The target was streptomycin 6-kinase, with this sequence: MSSSDHIHVPDGLAESYSRSGGEEGRAWIAGLPALVARCVDRWELKRDGGVRSGEASLVVPVLRADGTRAALKLQMPREETTAALIGLRAWGGDGMVRLLDHDEESSTMLLERLDGSRTLASVEDDDEAMGVLAGLLNRLHSVPAPPGLRGLGEIAGAMVEEVPSAVDSLADPEDRSRLRGWASAVAELVGEPGDRVLHWDLHYENVLAAEREPWLAIDPEPLVGDPGFDLWPALDTGWERIEATGDARRVVRRRFDLLTESLELDRGRAAGWTLARLLQNTLWDIEDGLTAIAPSQIAVAEALAKP

The starting design was a helical minibinder of 77 residues: MDDKRFFRLMFEYYRQKDEYKRTGDEDEFRRYLRSHNGQILIALFANYLSDNRDREDDDEYLSVRAALEFMLRIVDS

Structure prediction before any mutation:
């Protein structure tokens, strides 16, 4: 095989797997060129452009035998990889990138190819971009929940149980009070966790231009729950630009109003489930060694308070 | 730590670092390093070094130390 045909793994991806995955991650990276070659052979693909890195994945643009554009997405198999496959099949391309096939052993996916150079982040009118995103969420939340996905009730319940010990890591008593308050709000919601398939990570950069429709979602990490848990990525996307307005509270509230109206959500419940997402983020921050609630999380929580 | 958060942080860091190398805009890179995600990554690298001092000769350890020193030089200037 000539060296010009060999896949070059982007440095950031290789470093991520080396530092997080240890020996297993290094082995997976080392085997990645051979895995790509196997998938190309299996599906009779031709490479069509340079490889790209997703957050934990290698993305290889390809052409199918019939000339159709596709993309290989390769990621070390994990629980979240399985959830993504389940969600992609359930959505069947409705508002979402289409899954064309997958490799059972490696969990490598063959996906419809979208235009990765154009995302909703490029849309200047925030109401227009948020309206598109809300429409996609509405479509995604409309499909029946398949078996095999984790439930929000279990996730949220576990988070509430963690808070009594987690608050000791926060240096500021006001932050401790905030976290306890968020946990209390979430505890009131856990008994009615919802039954919709959630994307979990739908922000402007996960909505790409496409040929089949103007915009389609990508990169889900699905679970089953209340749509209110699915709003935070949209409220937070483009935070630097939100801050630059000088009035982040107003922008966040405008997005929240648009989302809750479009999705026909009870605002109180949607606000509470958004606090559950802030709780999730903060518990991860604490696990990562941080001793304060991030200012942007506080800002979102305050924007949703006192409608 | 959720592995997906770590991969997301590393992905963003390398994208920002590549942009800094392309443009030379140190102020923009400093702004990223001072952001929520930049600070999480700095904390993770610092914790890794603290937790693995018994392996200071390891290639991975040395790589993390070099990356942290680079980030701190920028954020402190």
């Amino acid at each position: 095989m000539s060296s010009s045909d060999h896949i070059h793994v982007p440095d950031g991806l290789a470093e991520s797997y080396s530092r997080s995955g240890g020996e297993e991650g290094r082995a997976w990276i080392a085997g990645l060129p051979a895995l790509v070659a196997r998938c190309v052979d299996r599906w009779e693909l031709k490479r069509d452009g340079g490889v790209r890195s997703g957050e934990a994945s290698l993305v290889v643009p390809v052409l199918r035998a019939d000339g159709t554009r596709a993309a290989l997405k390769l990621q070390m198999p994990r629980e979240e990889t399985t959830a993504a496959l389940i969600g992609l099949r359930a959505w069947g391309g409705d508002g979402m990138v289409r899954l064309l096939d997958h490799d059972e052993e490696s969990s490598t996916m063959l996906l419809e190819r979208l235009d990765g150079s154009r995302t909703l982040a490029s849309v200047e009118d925030d109401d227009e971009a948020m309206g598109v995103l809300a429409g996609l969420l509405n479509r995604l939340h409309s499909v029946p929940a398949p078996p095999g996905l984790r439930g929000l009730g279990e996730i949220a319940g576990a988070m509430v149980e963690e808070v009594p010990s987690a608050v000791d890591s926060l240096a500021d008593p006001e932050d401790r009070s905030r976290l306890r308050g968020w946990a209390s709000a979430v505890a009131e919601l856990v008994g009615e966790p919802g039954d919709r398939v959630l994307h979990w990570d739908l922000h402007y950069e996960n909505v790409l231009a496409a040929e089949r429709e103007p915009w389609l979602a990508i990169d889900p990490e699905p679970l089953v729950g209340d749509p209110g848990f699915d709003l935070w990525p949209a409220l937070d996307t483009g935070w630097e630009r939100i801050e630059a307005t000088g009035d982040a509270r107003r922008v966040v509230r405008r997005r929240f109003d648009l989302l809750t109206e479009s999705l026909e959500l009870d605002r109180g419940r949607a606000a509470g489930w958004t606090l559950a997402r802030l709780l999730q983020n903060t518990l991860w921050d604490i696990e990562d060694g941080l001793t304060a609630i991030a200012p942007s999380q506080i800002a979102v929580a305050e924007a949703l308070a006192k409608p | 730590m959720d592995d997906k958060r770590f991969f997301r942080l590393m992905f963003e860091y390398y994208r920002q670092k590549d942009e800094y190398k392309r443009t030379g805009d140190e102020d923009e890179f400093r702004r990223y390093l001072r952001s929520h995600n930049g600070q999480i990554l700095i904390a993770l690298f610092a914790n890794y070094l603290s937790d693995n001092r018994d392996r200071e000769d390891d290639d991975e350890y040395l790589s993390v130390r070099a990356a942290l020193e680079f980030m701190l030089r920028i954020v402190d200037s």

The site was rich in acidic residues. The binder's first helix laid F6 and F7 against the target around S16 and S20, and pointed K4, R5 and R8 toward target carboxylates, including E221, D285 and E55. Its third helix ran past target D285, D288 and L290, while its fourth reached target R19 and R26. All the structures here were computed, and each verdict on binding expresses how good an interface was predicted to be, with no experiment behind it.

The first step was Y14V, in the first helix, where the tyrosine had rested against target G12 and E15. Computed binding went down, and the starting design remained the current lead. The variant could not be placed reliably, perhaps because valine was too short to cover the surface that the ring had reached.

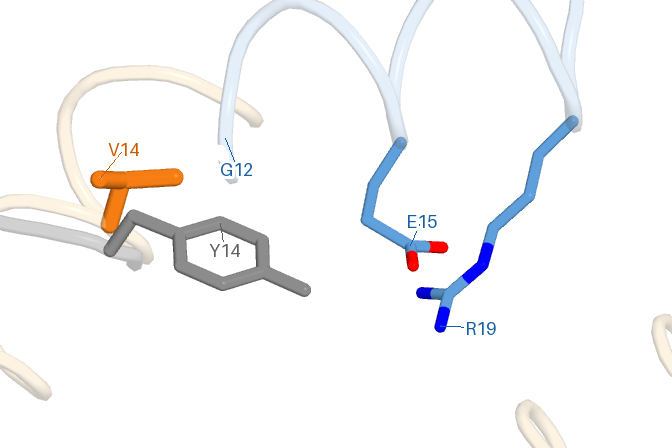
Y14V is shown near target G12, E15 and R19, with the old side chain gray, the new one orange and target residues blue. Each close-up shows one of several predicted models, with close polar atoms joined by dashes; a bond that most other predictions lack is treated as absent in the text.

The next step paired F11A with I40V. Binder F11 had lain along target S53, G54 and E55, and I40, in the third helix, against D288 and L290. Computed binding went up, and both edits were carried forward. The alanine only grazed E55, while the valine kept isoleucine's partners. Trimming bulk may have let the helices settle better, though neither edit could be credited alone.

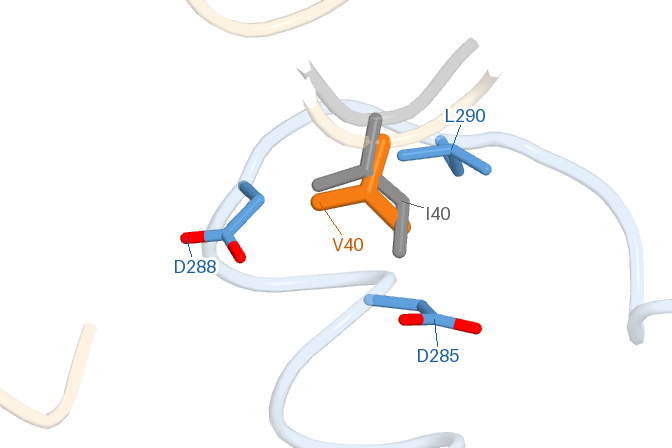
I40V is shown beside target D285, D288 and L290.

Then came H36P with L44K, both in the third helix. The histidine had hydrogen-bonded to target D285 and touched A294, and the leucine had leaned on D288. Computed binding fell steeply, and the pair was dropped. No dependable pose emerged. Proline cannot make histidine's hydrogen bond and can distort a helix, but this step could not separate its effect from the lysine's.

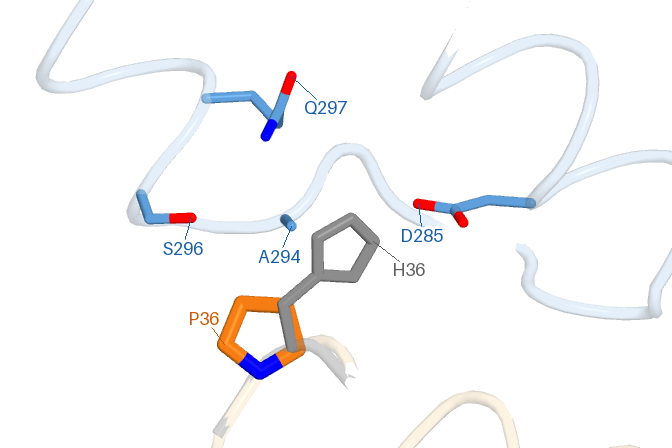
H36P is shown with target D285, A294, S296 and Q297.

L44F replaced that same leucine, next to target D288, with an aromatic ring. This lowered computed binding, so the leucine stayed. Although larger, phenylalanine hardly met D288, which suggested that the ring fitted this spot poorly.

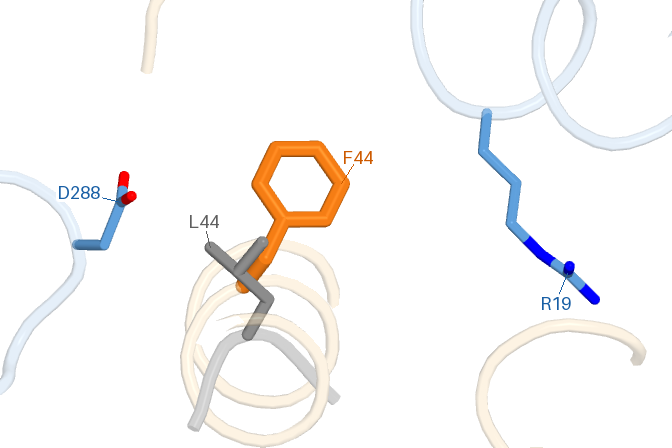
L44F is shown with target R19 and D288.

One position earlier, A43Q changed an alanine that had sat against target L290. Computed binding rose sharply, and this became the current lead. The glutamine touched both G289 and L290, so its longer side chain probably covered that target loop more fully. Elsewhere, binder E60 gained a hydrogen bond to target S18, while binder M1 lost its backbone hydrogen bond to E287 and binder V40 its contact with D288.

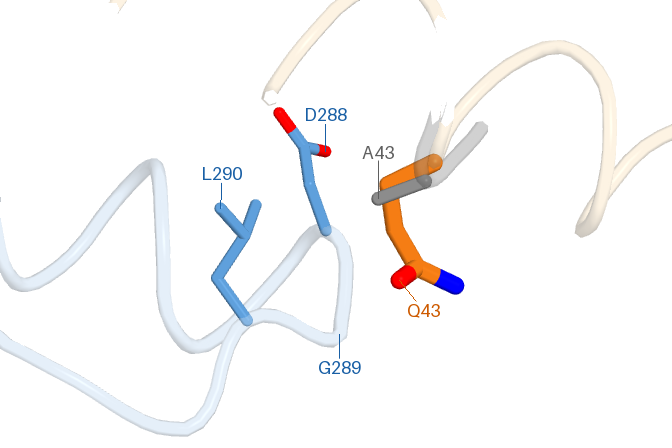
A43Q is shown beside target D288, G289 and L290.

H36I put a hydrophobic side chain in place of the histidine that met target D285 and A294. Computed binding went far down, and the edit was discarded. The prediction gave no trustworthy placement. Isoleucine offers a carboxylate no hydrogen bond, so losing the polar link to D285 was a likely cause.

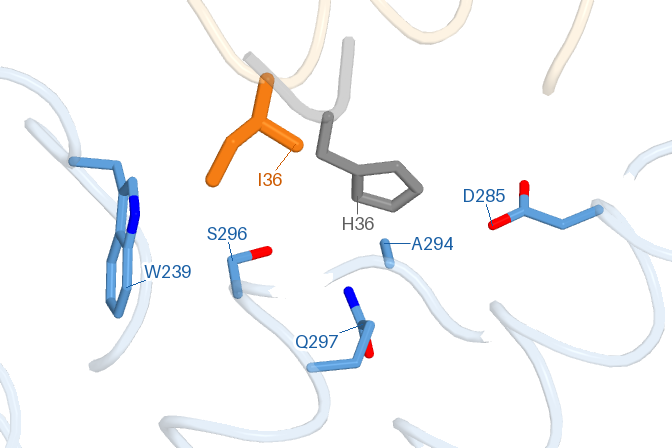
H36I is shown among target W239, D285, A294, S296 and Q297.

L44I exchanged the leucine against target D288 for its isomer. Computed binding declined, and the current lead stood. Isoleucine still touched D288, but hydrogen bonds were lost from binder K4 to the backbone of target D219 and from binder E60 to target S18. Branching closer to the backbone may have nudged the binder enough to disturb distant contacts.

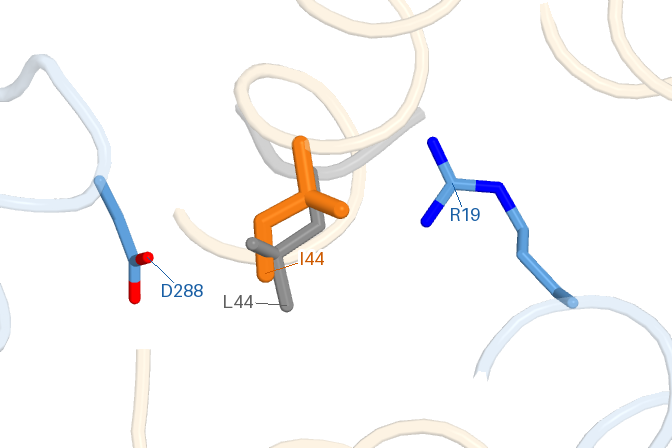
L44I is shown near target R19 and D288.

Back in the first helix, F6Y and F7L came together. Binder F6 had touched target S16 and S20, and F7 had spread across S16, Y17, S20, E55 and A56. The result was a large drop in computed binding, and neither edit was kept. Tyrosine added a contact with target R19, but leucine no longer reached S20 or E55, and binder K4 lost its links to target D201 and D219. The smaller side chain at position 7 may have underfilled its space, although the tyrosine could also have contributed.

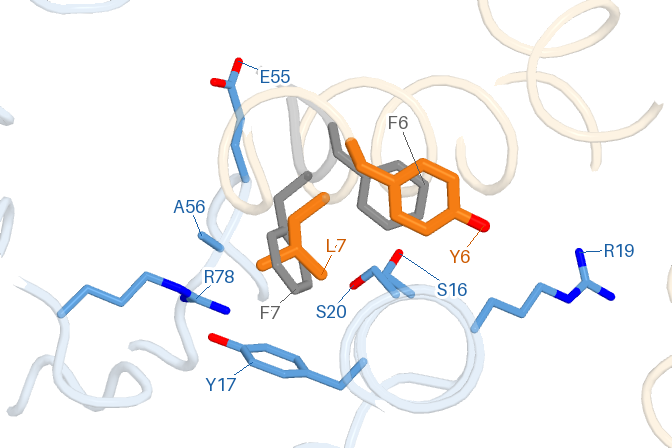
F6Y and F7L are shown with target residues including S16, Y17, S20, E55 and A56.

L44F was then tried again, now with Q43 beside the leucine that touched target D288. Computed binding fell a long way, and leucine was retained. The ring only brushed target R19, while binder M1 picked up a contact with D288. Once more, phenylalanine seemed unable to sit where leucine had.

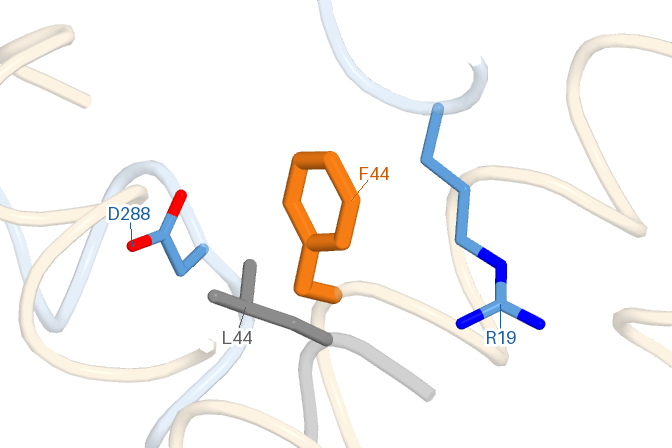
L44F is shown alongside target R19 and D288.

K4V changed a first-helix lysine that had formed a salt bridge with target D201, hydrogen-bonded to the backbone of D219 and lain against E221. Computed binding dropped heavily, so the lysine stayed. Valine found no consistent partner, and the binder shifted, with its R8 now pairing with target E80 and E221 and its D3 leaving target R78. A long, positive side chain had apparently helped fix the helix in this acidic region.

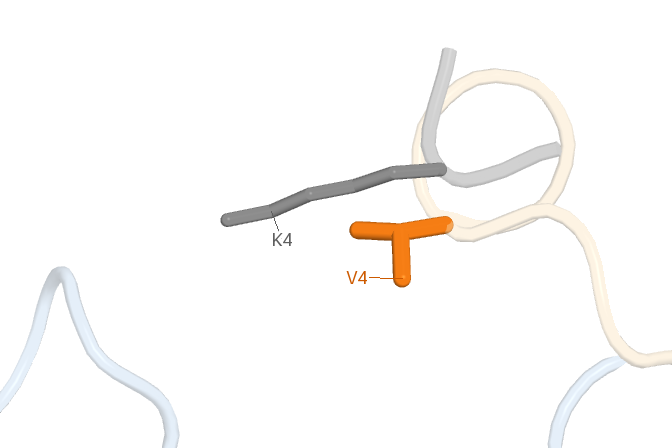
K4V is shown in close-up, with no target residue drawn.

L44D placed an aspartate where leucine had met target D288. Computed binding plunged, and the edit was set aside. There was no reliable pose to inspect, but repulsion between neighbouring carboxylates, on top of the loss of leucine's fit, was a plausible reason.

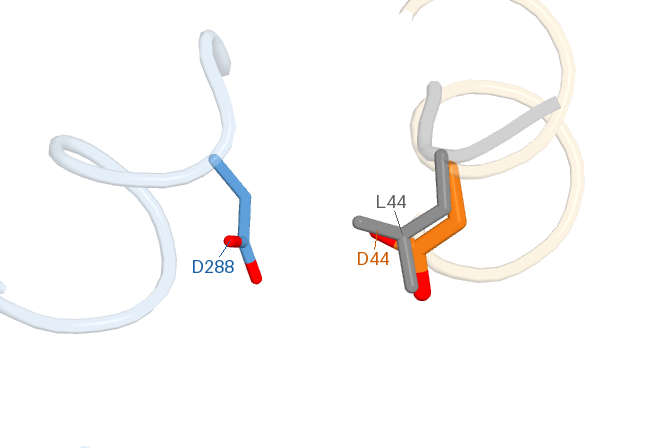
L44D is shown with target D288.

Another step combined F7H with S35E. Binder F7 had bridged the target helix around S16 and the loop at E55 and A56, whereas binder S35, in a loop, had only skimmed target E240. Computed binding went down sharply, leaving the current lead unchanged. The variant's position on the target was uncertain. A smaller, more polar ring at position 7 or a new negative charge near E240 could have been responsible.

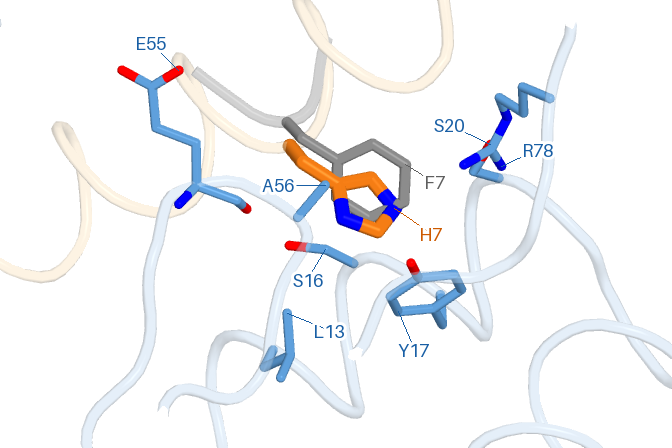
F7H is shown among target residues including S16, Y17, S20, E55 and A56.

H36P was next made by itself, replacing the histidine that bonded to target D285 and touched A294. A steep fall in computed binding followed, and histidine was kept. No convincing pose was found, so proline was enough to do the damage without L44K. Taken with the isoleucine result, this pointed to the loss of histidine's contacts more than to backbone strain alone.

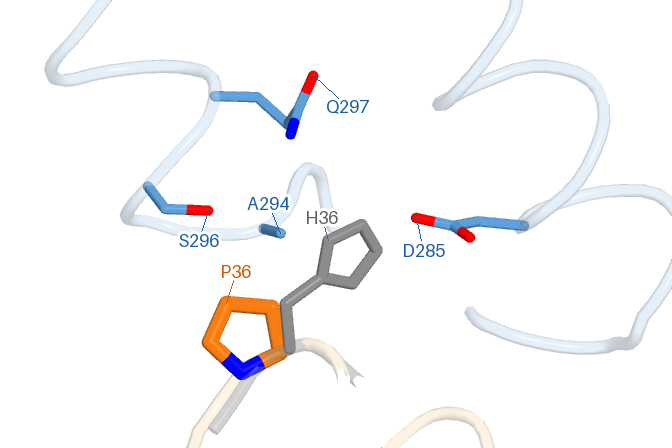
H36P is shown near target D285, A294, S296 and Q297.

N47H and E60Y altered the third and fourth helices together. The asparagine had hydrogen-bonded to the backbone of target D288, and the glutamate had bonded to S18 and touched R19. Computed binding was much lower, and both edits were left behind. The histidine touched G289 without the backbone bond, and binder Q43 lost target L290. The tyrosine lay on S18 and R19 and bonded to the R19 backbone. A loosened hold on the target loop may have outweighed those contacts, but the edits were not tested apart.

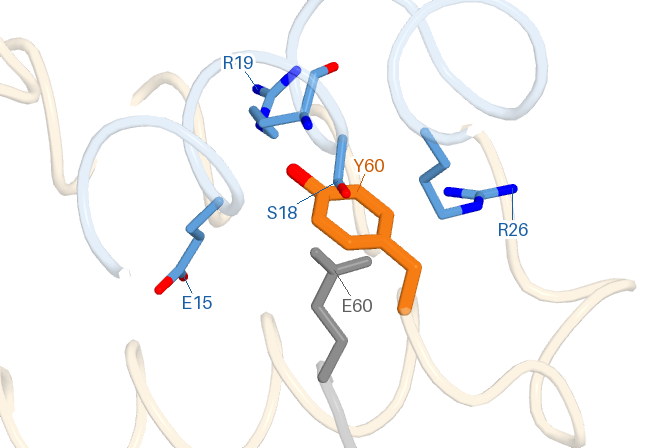
E60Y is shown with target E15, S18, R19 and R26.

D2K reversed a charge at the start of the first helix, where the aspartate had touched target W284 and sat close to the similarly charged E80 and E221. Computed binding went up, and the edit was kept. Lysine retained W284 and formed salt bridges with target E287 and D288. Binder M1 gained a backbone hydrogen bond to target E80 and contacts with W200 and L223, while binder F7 lost S20. Exchanging repulsion for attraction was the likely benefit.

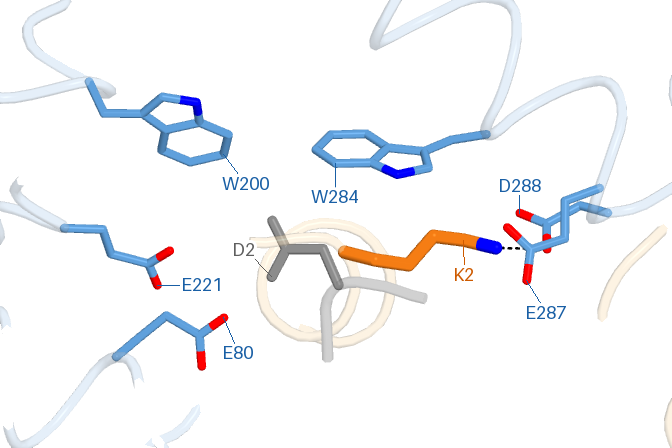
D2K is shown among target E80, W200, E221, W284, E287 and D288.

That design was the best overall. It carried D2K, F11A, I40V and A43Q, and its computed binding stood far above the start, with a confidently predicted interface.

Its sequence was: MKDKRFFRLMAEYYRQKDEYKRTGDEDEFRRYLRSHNGQVLIQLFANYLSDNRDREDDDEYLSVRAALEFMLRIVDS

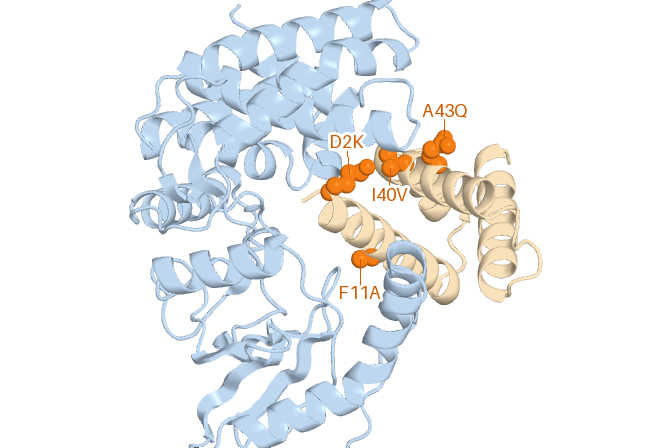
The whole complex is shown with the target pale blue, the binder pale orange and the side chains from D2K, F11A, I40V and A43Q as orange spheres.

So what did this target want from a binder? In the first helix, the predictions favored positive side chains facing the target's acids: lysines at 2 and 4, alongside the unedited arginines at 5 and 8. They also favored keeping Y14 and, on the evidence of paired edits, F6 and F7, while smaller residues were acceptable at 11 and 40. In the third helix, they favored histidine at 36 for target D285, glutamine at 43 for G289 and L290, leucine at 44 against D288 and, less certainly, asparagine at 47 for the D288 backbone. They argued against acidic side chains at binder positions 2 and 44, against trading the polar contacts of K4 or H36 for nonpolar residues, and against assuming that another hydrophobic shape could stand in for L44.